# Mutating a nanobody against a DUF910 domain-containing protein

The target is a DUF910 domain-containing protein from Streptococcaceae.

Target sequence: MKTLYDVQEFLKKRGYINLFSDRKDAIYFMAQELKAQYDAGLIPDNKEYFTADLILRREYRLESEKKS

Starting nanobody, numbered sequentially rather than by an antibody scheme: QVQLVESGGALVQPGGSLRLSCAASGFTSYTLSDRWYRQAPGKEREWVAAIFYSYGITTYEDSVKGRFTISRDDARNTVYLQMNSLKPEDTAVYYCAAVALVSAGGGDPSIIIYHWGQGTQVTVSS

Modelled complex:
């Protein structure tokens, strides 16, 4: 797992589809969903959670640095 | 507050069918989707199916695709899981979940919270 696409596919296999058109909002809500699933015990492999979380944090920072 | 009540779990033979229901009440927040999860003995709770409020889009875990159908009756605020061609591997407690956006206060940002039902037992055995 290395890219935002990989995290999106990981969440899709766990019942999440992004319905937000704004890319920054999409990343934010992917992170919220990822944490909500982890807190609910739905992600038994902690390495997958932490890897996905790091990717989403990186992508959120990159998106936040873009001009609007 | 938010209450989800599952029903319809039973003992059935392989190849049989069941329909699970999840009646919801008490929502004061924006619901993104309703979902079904299941937990087999000794295993972690796993996602099965989801339906999204905004577009009625449905999604399924690969092993149930083509056999299970999630649907919603908005008038009754109830979500269904139609399970066909049941296999022994489908034996589990089935939980419905409502996935909601909840205001964190102040002016945003919203957070995602799961509301869970109590579960209903499905047993597929000869």
């Amino acid at each position: 797992m290395k890219t935002l696409y990989d995290v999106q596919e990981f969440l899709k296999k766990r019942g999440y589809i992004n319905l937000f058109s704004d890319r920054k909002d999409a990343i934010y809500f992917m992170a919220q969903e990822l944490k909500a699933q982890y807190d609910a015990g739905l992600i038994p492999d902690n390495k997958e959670y932490f890897t996905a979380d790091l990717i989403l944090r990186r992508e959120y920072r990159l998106e936040s640095e873009k001009k609007s | 507050q938010v209450q989800l009540v599952e029903s319809g779990g039973a003992l059935v033979q392989p190849g049989g069918s069941l329909r699970l229901s999840c009646a919801a009440s008490g929502f004061t927040s924006y619901t993104l989707s309703d979902r079904w999860y299941r937990q087999a003995p000794g295993k972690e709770r796993e996602w099965v199916a989801a339906i999204f409020y905004s577009y009625g889009i449905t999604t399924y875990e690969d092993s149930v695709k083509g056999r299970f159908t999630i649907s919603r009756d908005d008038a009754r605020n109830t979500v269904y899981l139609q399970m066909n061609s049941l296999k022994p591997e489908d034996t589990a407690v089935y939980y419905c979940a409502a996935v909601a956006l909840v205001s964190a206060g102040g002016g945003d940002p919203s957070i995602i919270i799961y509301h869970w039902g109590q579960g209903t037992q499905v047993t597929v055995s000869s």

Every structure and binding effect described here is a computational prediction, not a measurement.

## 1. R35->Y + F52->H + Y114->T

Does R35->Y + F52->H + Y114->T weaken or strengthen the binder's grip? It is predicted to weaken it. Originally, binder R35 forms a salt bridge with target E33, binder F52 rests on target Y16, I17 and L19, and binder Y114 hydrogen-bonds to target E33 and Q37. The mutant cannot be placed reliably, so its contacts are unknown. The starting design remains the baseline.

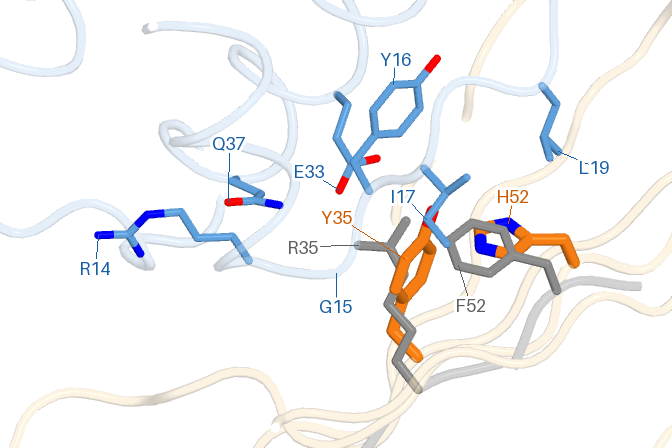
F52->H and R35->Y near target Y16, I17, L19 and E33, with old side chains gray, new ones orange and target residues blue. The close-ups each come from a single predicted structure, whose polar contacts are dashed; the text counts only contacts that most of the models share.

## 2. R35->G + L101->G + Y114->D

Is R35->G + L101->G + Y114->D bad news for binding? Yes, predicted binding suffers, and the baseline stands. No dependable pose emerges. The glycines remove side chains that met target E33 and F29, while the aspartate may put a negative charge near target E33. Any of these could contribute.

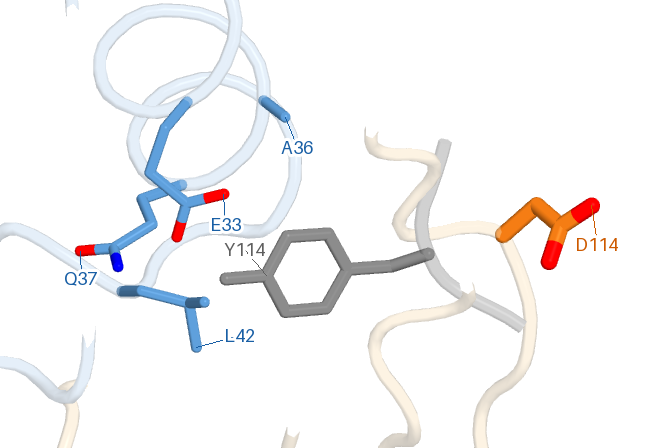
Y114->D beside target E33, A36, Q37 and L42.

## 3. R35->Y + T59->M + Y114->D

Does R35->Y + T59->M + Y114->D make the binder stick better? No, modelled binding is worse, and the mutations are dropped. Binder T59 originally touches target I17, but the mutant's placement is uncertain. Both polar partners of target E33 are again replaced, a plausible cause that leaves the methionine's own effect unknown.

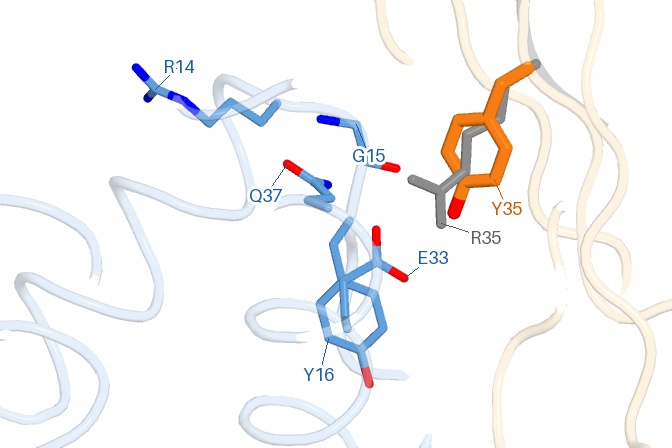
R35->Y, laid onto the baseline's pose, near target Y16, E33 and Q37.

## 4. P109->R

True or false: P109->R costs the binder some binding? False, predicted binding is retained. In CDR3, arginine lies against target Y28 as proline did, and its charge finds no steady partner. With no gain, the baseline stays.

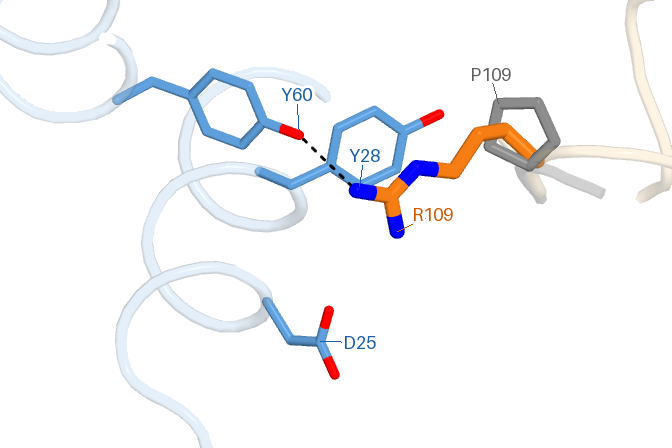
P109->R with target D25, Y28 and Y60.

## 5. S110->P

Does S110->P loosen or tighten the grip? Neither, the computed grip is essentially unchanged, as is the baseline. Proline keeps the backbone hydrogen bond to target Y28 and the packing against target F29, suggesting that serine's hydroxyl is dispensable.

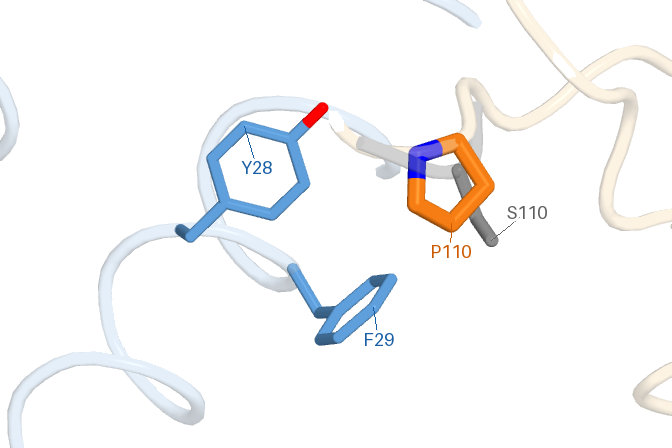
S110->P beside target Y28 and F29.

## 6. P109->L + S110->P + I112->P

Is P109->L + S110->P + I112->P bad news? No, the prediction is neutral, and the baseline holds. Binder L109 reaches target D25 as well as Y28, and binder P110 keeps serine's contacts. Binder P112 retains target F29 and Q32 but loses E33. Binder L101 and Y114 also stop packing against target F29 and Q37, respectively. Gains and losses may cancel.

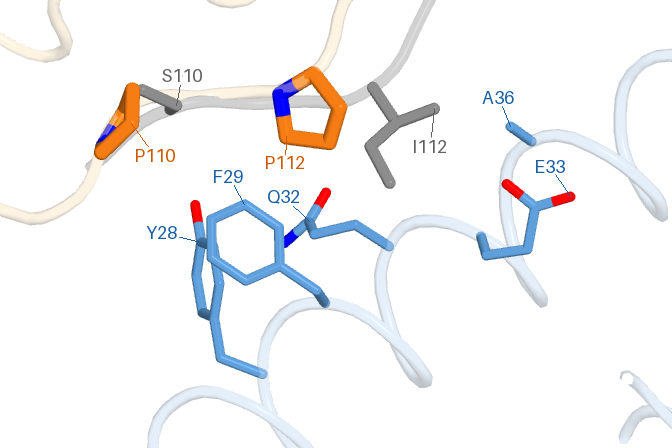
I112->P and S110->P near target Y28, F29, Q32 and E33.

## 7. T58->K

Does T58->K help the binder stick? No, predicted binding stays roughly where it was. Neither side chain at this CDR2 position touches the target consistently, which probably explains the indifference. The mutation is not kept.

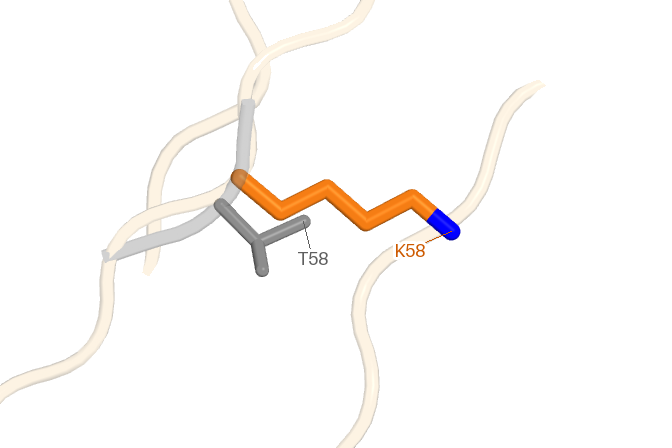
T58->K, with no target residue close enough to draw.

## 8. P109->L

True or false: P109->L sacrifices some binding? False, binding is expected to hold. Leucine gives up proline's steady contact with target Y28, so that contact seems to matter little in this background. The baseline is unchanged.

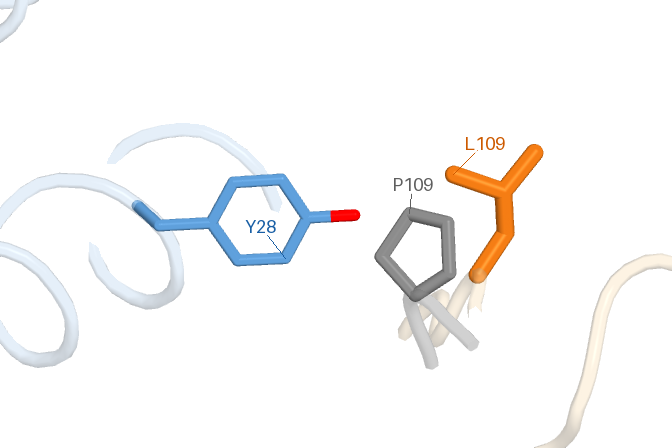
P109->L near target Y28.

## 9. T59->N + P109->L + S110->R

Does T59->N + P109->L + S110->R weaken or strengthen the grip? Neither, the modelled grip is about the same, and nothing is carried forward. Binder N59 still meets target I17, while binder L109 only grazes target Y28. Binder R110 preserves the packing on target F29 and the backbone hydrogen bond to target Y28, which appears to tolerate very different side chains.

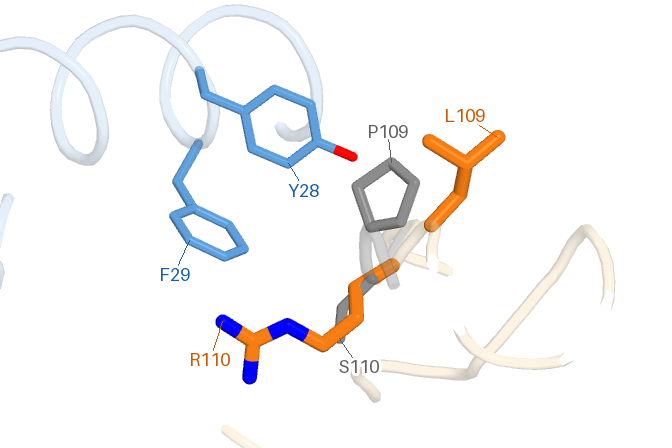
S110->R and P109->L beside target Y28 and F29.

## 10. R35->Y

Is R35->Y alone bad news for binding? Yes, predicted binding suffers, so the baseline keeps its CDR1 arginine. The mutant has no trustworthy pose, but neutral tyrosine cannot form a salt bridge with target E33. Losing that charge pair is the likely cause, and it fits designs 1 to 3 too.

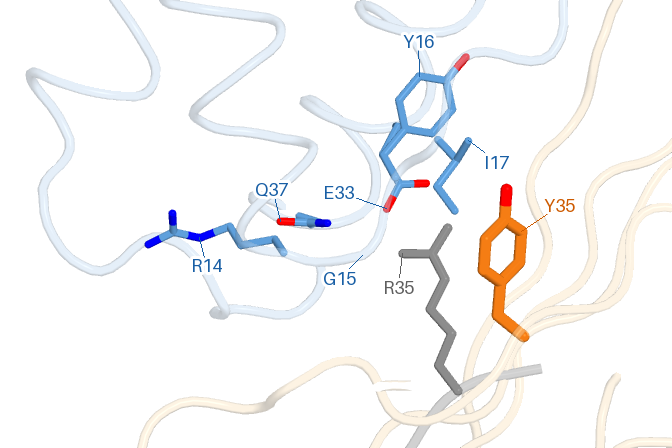
R35->Y near target R14, G15, Y16, E33 and Q37.

## 11. S54->A

Does S54->A make the binder stick better? No, computed binding stays about level, and the baseline stands. Serine and alanine both merely brush target L19, so removing the hydroxyl seems to change little.

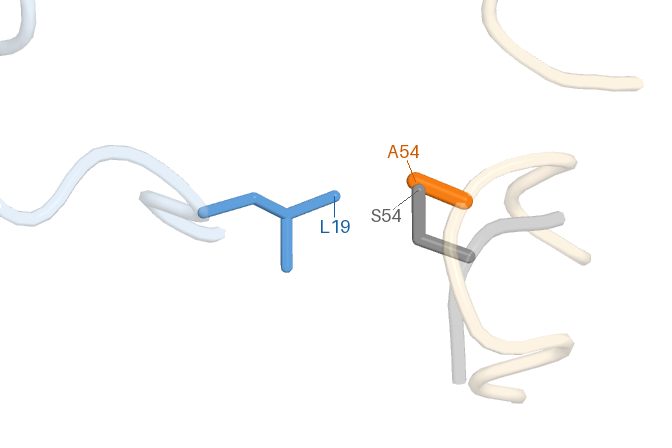
S54->A near target L19.

## 12. Y55->G

True or false: Y55->G costs some binding? False, predicted binding is retained. The tyrosine leans on target L19, whereas glycine makes no lasting contact. The ring appears dispensable in this baseline, which stays as it is.

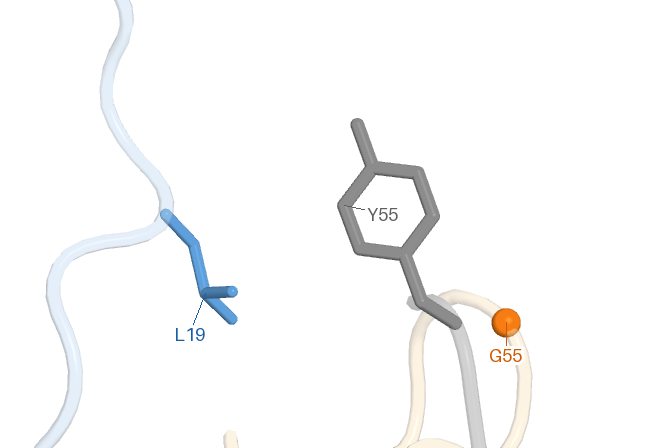
Y55->G beside target L19.

## 13. S54->A + P109->R + S110->P

Does S54->A + P109->R + S110->P weaken or strengthen the grip? It is predicted to strengthen it greatly, and this design becomes the baseline. Binder R109 keeps the packing against target Y28 and adds a salt bridge to target D25. Binder P110 preserves serine's contacts with target Y28 and F29, and binder A54 still just skims target L19.

Each mutation is neutral alone, so the gain belongs to some combination of them. Proline restricts the backbone and may position the loop and its arginine more favorably, though the contacts do not establish this.

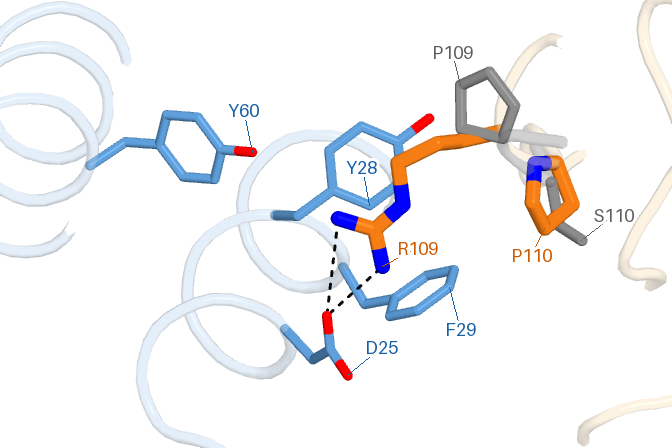
S110->P and P109->R with target D25, Y28, F29 and Y60.

## 14. L101->I

Is L101->I bad news for the new baseline? No, it is good news: predicted binding rises, and the mutation joins the baseline. Like leucine, isoleucine sits against target F29, and its branching nearer the backbone may fit that ring better.

Elsewhere, binder Y114 regains a hydrogen bond to target Q37, binder I111 leaves target Q32, and binder R109 loses its bridge to target D25. That bridge therefore seems unnecessary for a favorable prediction.

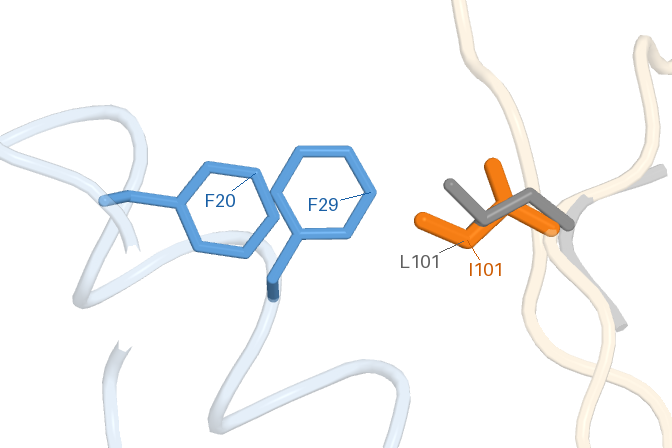
L101->I beside target F20 and F29.

## 15. F52->W + R109->I + I112->N

Does F52->W + R109->I + I112->N make the binder stick better? No, modelled binding is far worse, and the baseline holds. The bulkier binder W52 keeps target Y16 and L19 but loses I17. Binder I112 covers target F29, Q32, E33 and A36, whereas polar asparagine meets only Q32. Binder position 109 grazes target Y28 either way.

Binder L32, W47 and I101 also lose target Y16, K13 and F29, respectively, although binder Y114 gains target A40. Eroded hydrophobic packing is a reasonable explanation, but no single mutation can be blamed.

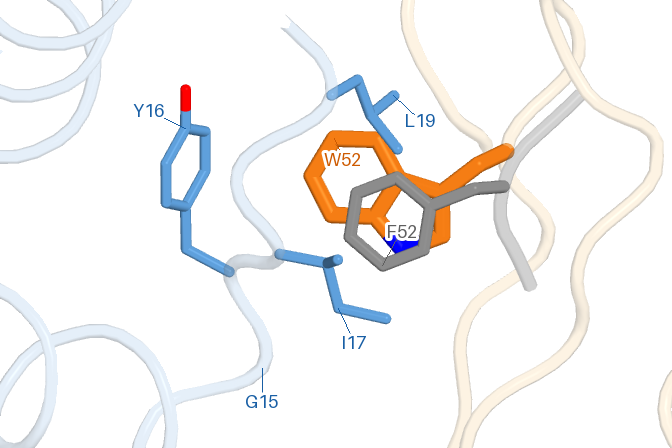
F52->W near target G15, Y16, I17 and L19.

## 16. Y55->G

True or false: Y55->G costs the current baseline some binding? True, some predicted binding is lost, unlike in design 12, so tyrosine stays. Neither residue contacts the target steadily here. Binder Y114 stops packing against target E33, while binder R109 recovers its bridge to target D25. The contacts do not clearly explain the loss, though glycine may loosen CDR2 in a way that matters in this background.

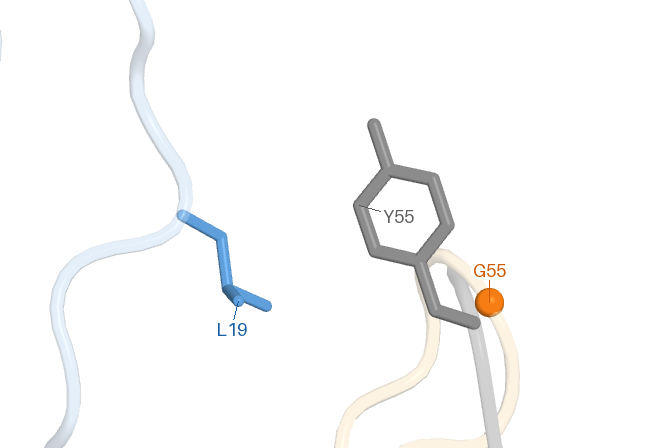
Y55->G near target L19.

## 17. R109->V

Does R109->V loosen or tighten the grip? It is predicted to loosen it, so arginine stays. Both residues make only glancing contact with target Y28, leaving the result unexplained by direct contacts. Arginine may offer a longer-range attraction to target D25 that valine cannot.

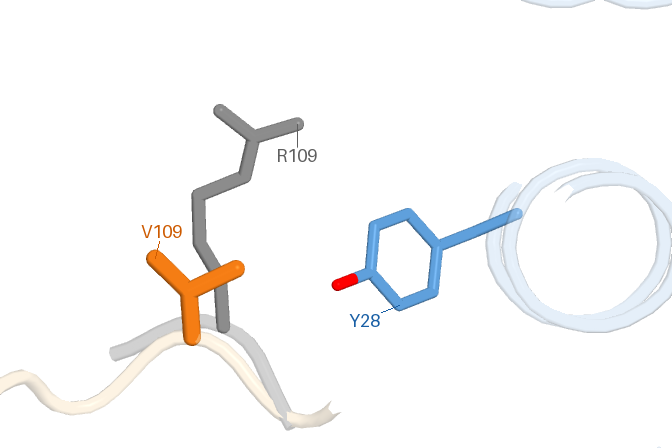
R109->V beside target Y28.

## What the predictions favor

The best design is design 14, carrying S54->A + L101->I + P109->R + S110->P. Its predicted binding is far better than the starting design's, and its interface is modelled with moderate confidence.

Final sequence: QVQLVESGGALVQPGGSLRLSCAASGFTSYTLSDRWYRQAPGKEREWVAAIFYAYGITTYEDSVKGRFTISRDDARNTVYLQMNSLKPEDTAVYYCAAVAIVSAGGGDRPIIIYHWGQGTQVTVSS

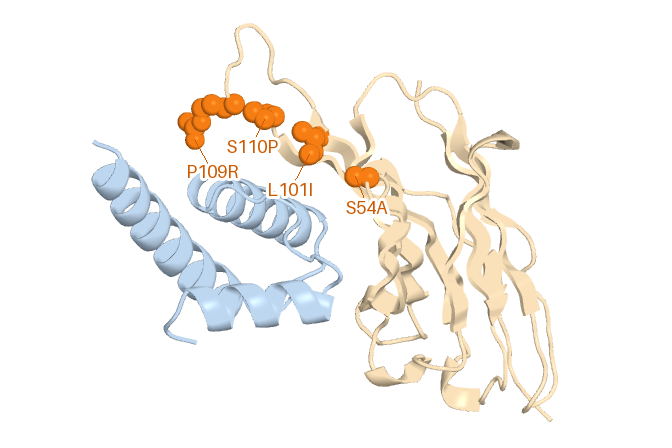
The final complex, with the target pale blue, the binder pale orange and side chains that differ from the start as orange spheres.

The predictions favor a positive charge at binder R35, facing target E33, amid broad hydrophobic and aromatic packing. Binder F52 covers target Y16, I17 and L19, with binder L32 also meeting target Y16. Binder I101 and I112 supply branched nonpolar side chains for target F29. Binder Y114 combines ring packing with hydrogen bonds to target E33 and Q37, although it is never mutated alone. The untested framework also takes part: binder Y37, R45 and W116 meet target L42, binder E44 meets target P44, and binder W47 lies along target K13 to G15.

Near target Y28, the predictions favor binder R109 and P110 together, in a design that also carries A54. They disfavor removing the charge at binder 35 and, in the final background, glycine at 55, valine at 109, or F52->W + R109->I + I112->N. A mutation that looks neutral in one background can help or hurt in another, so it needs reassessing whenever the baseline changes.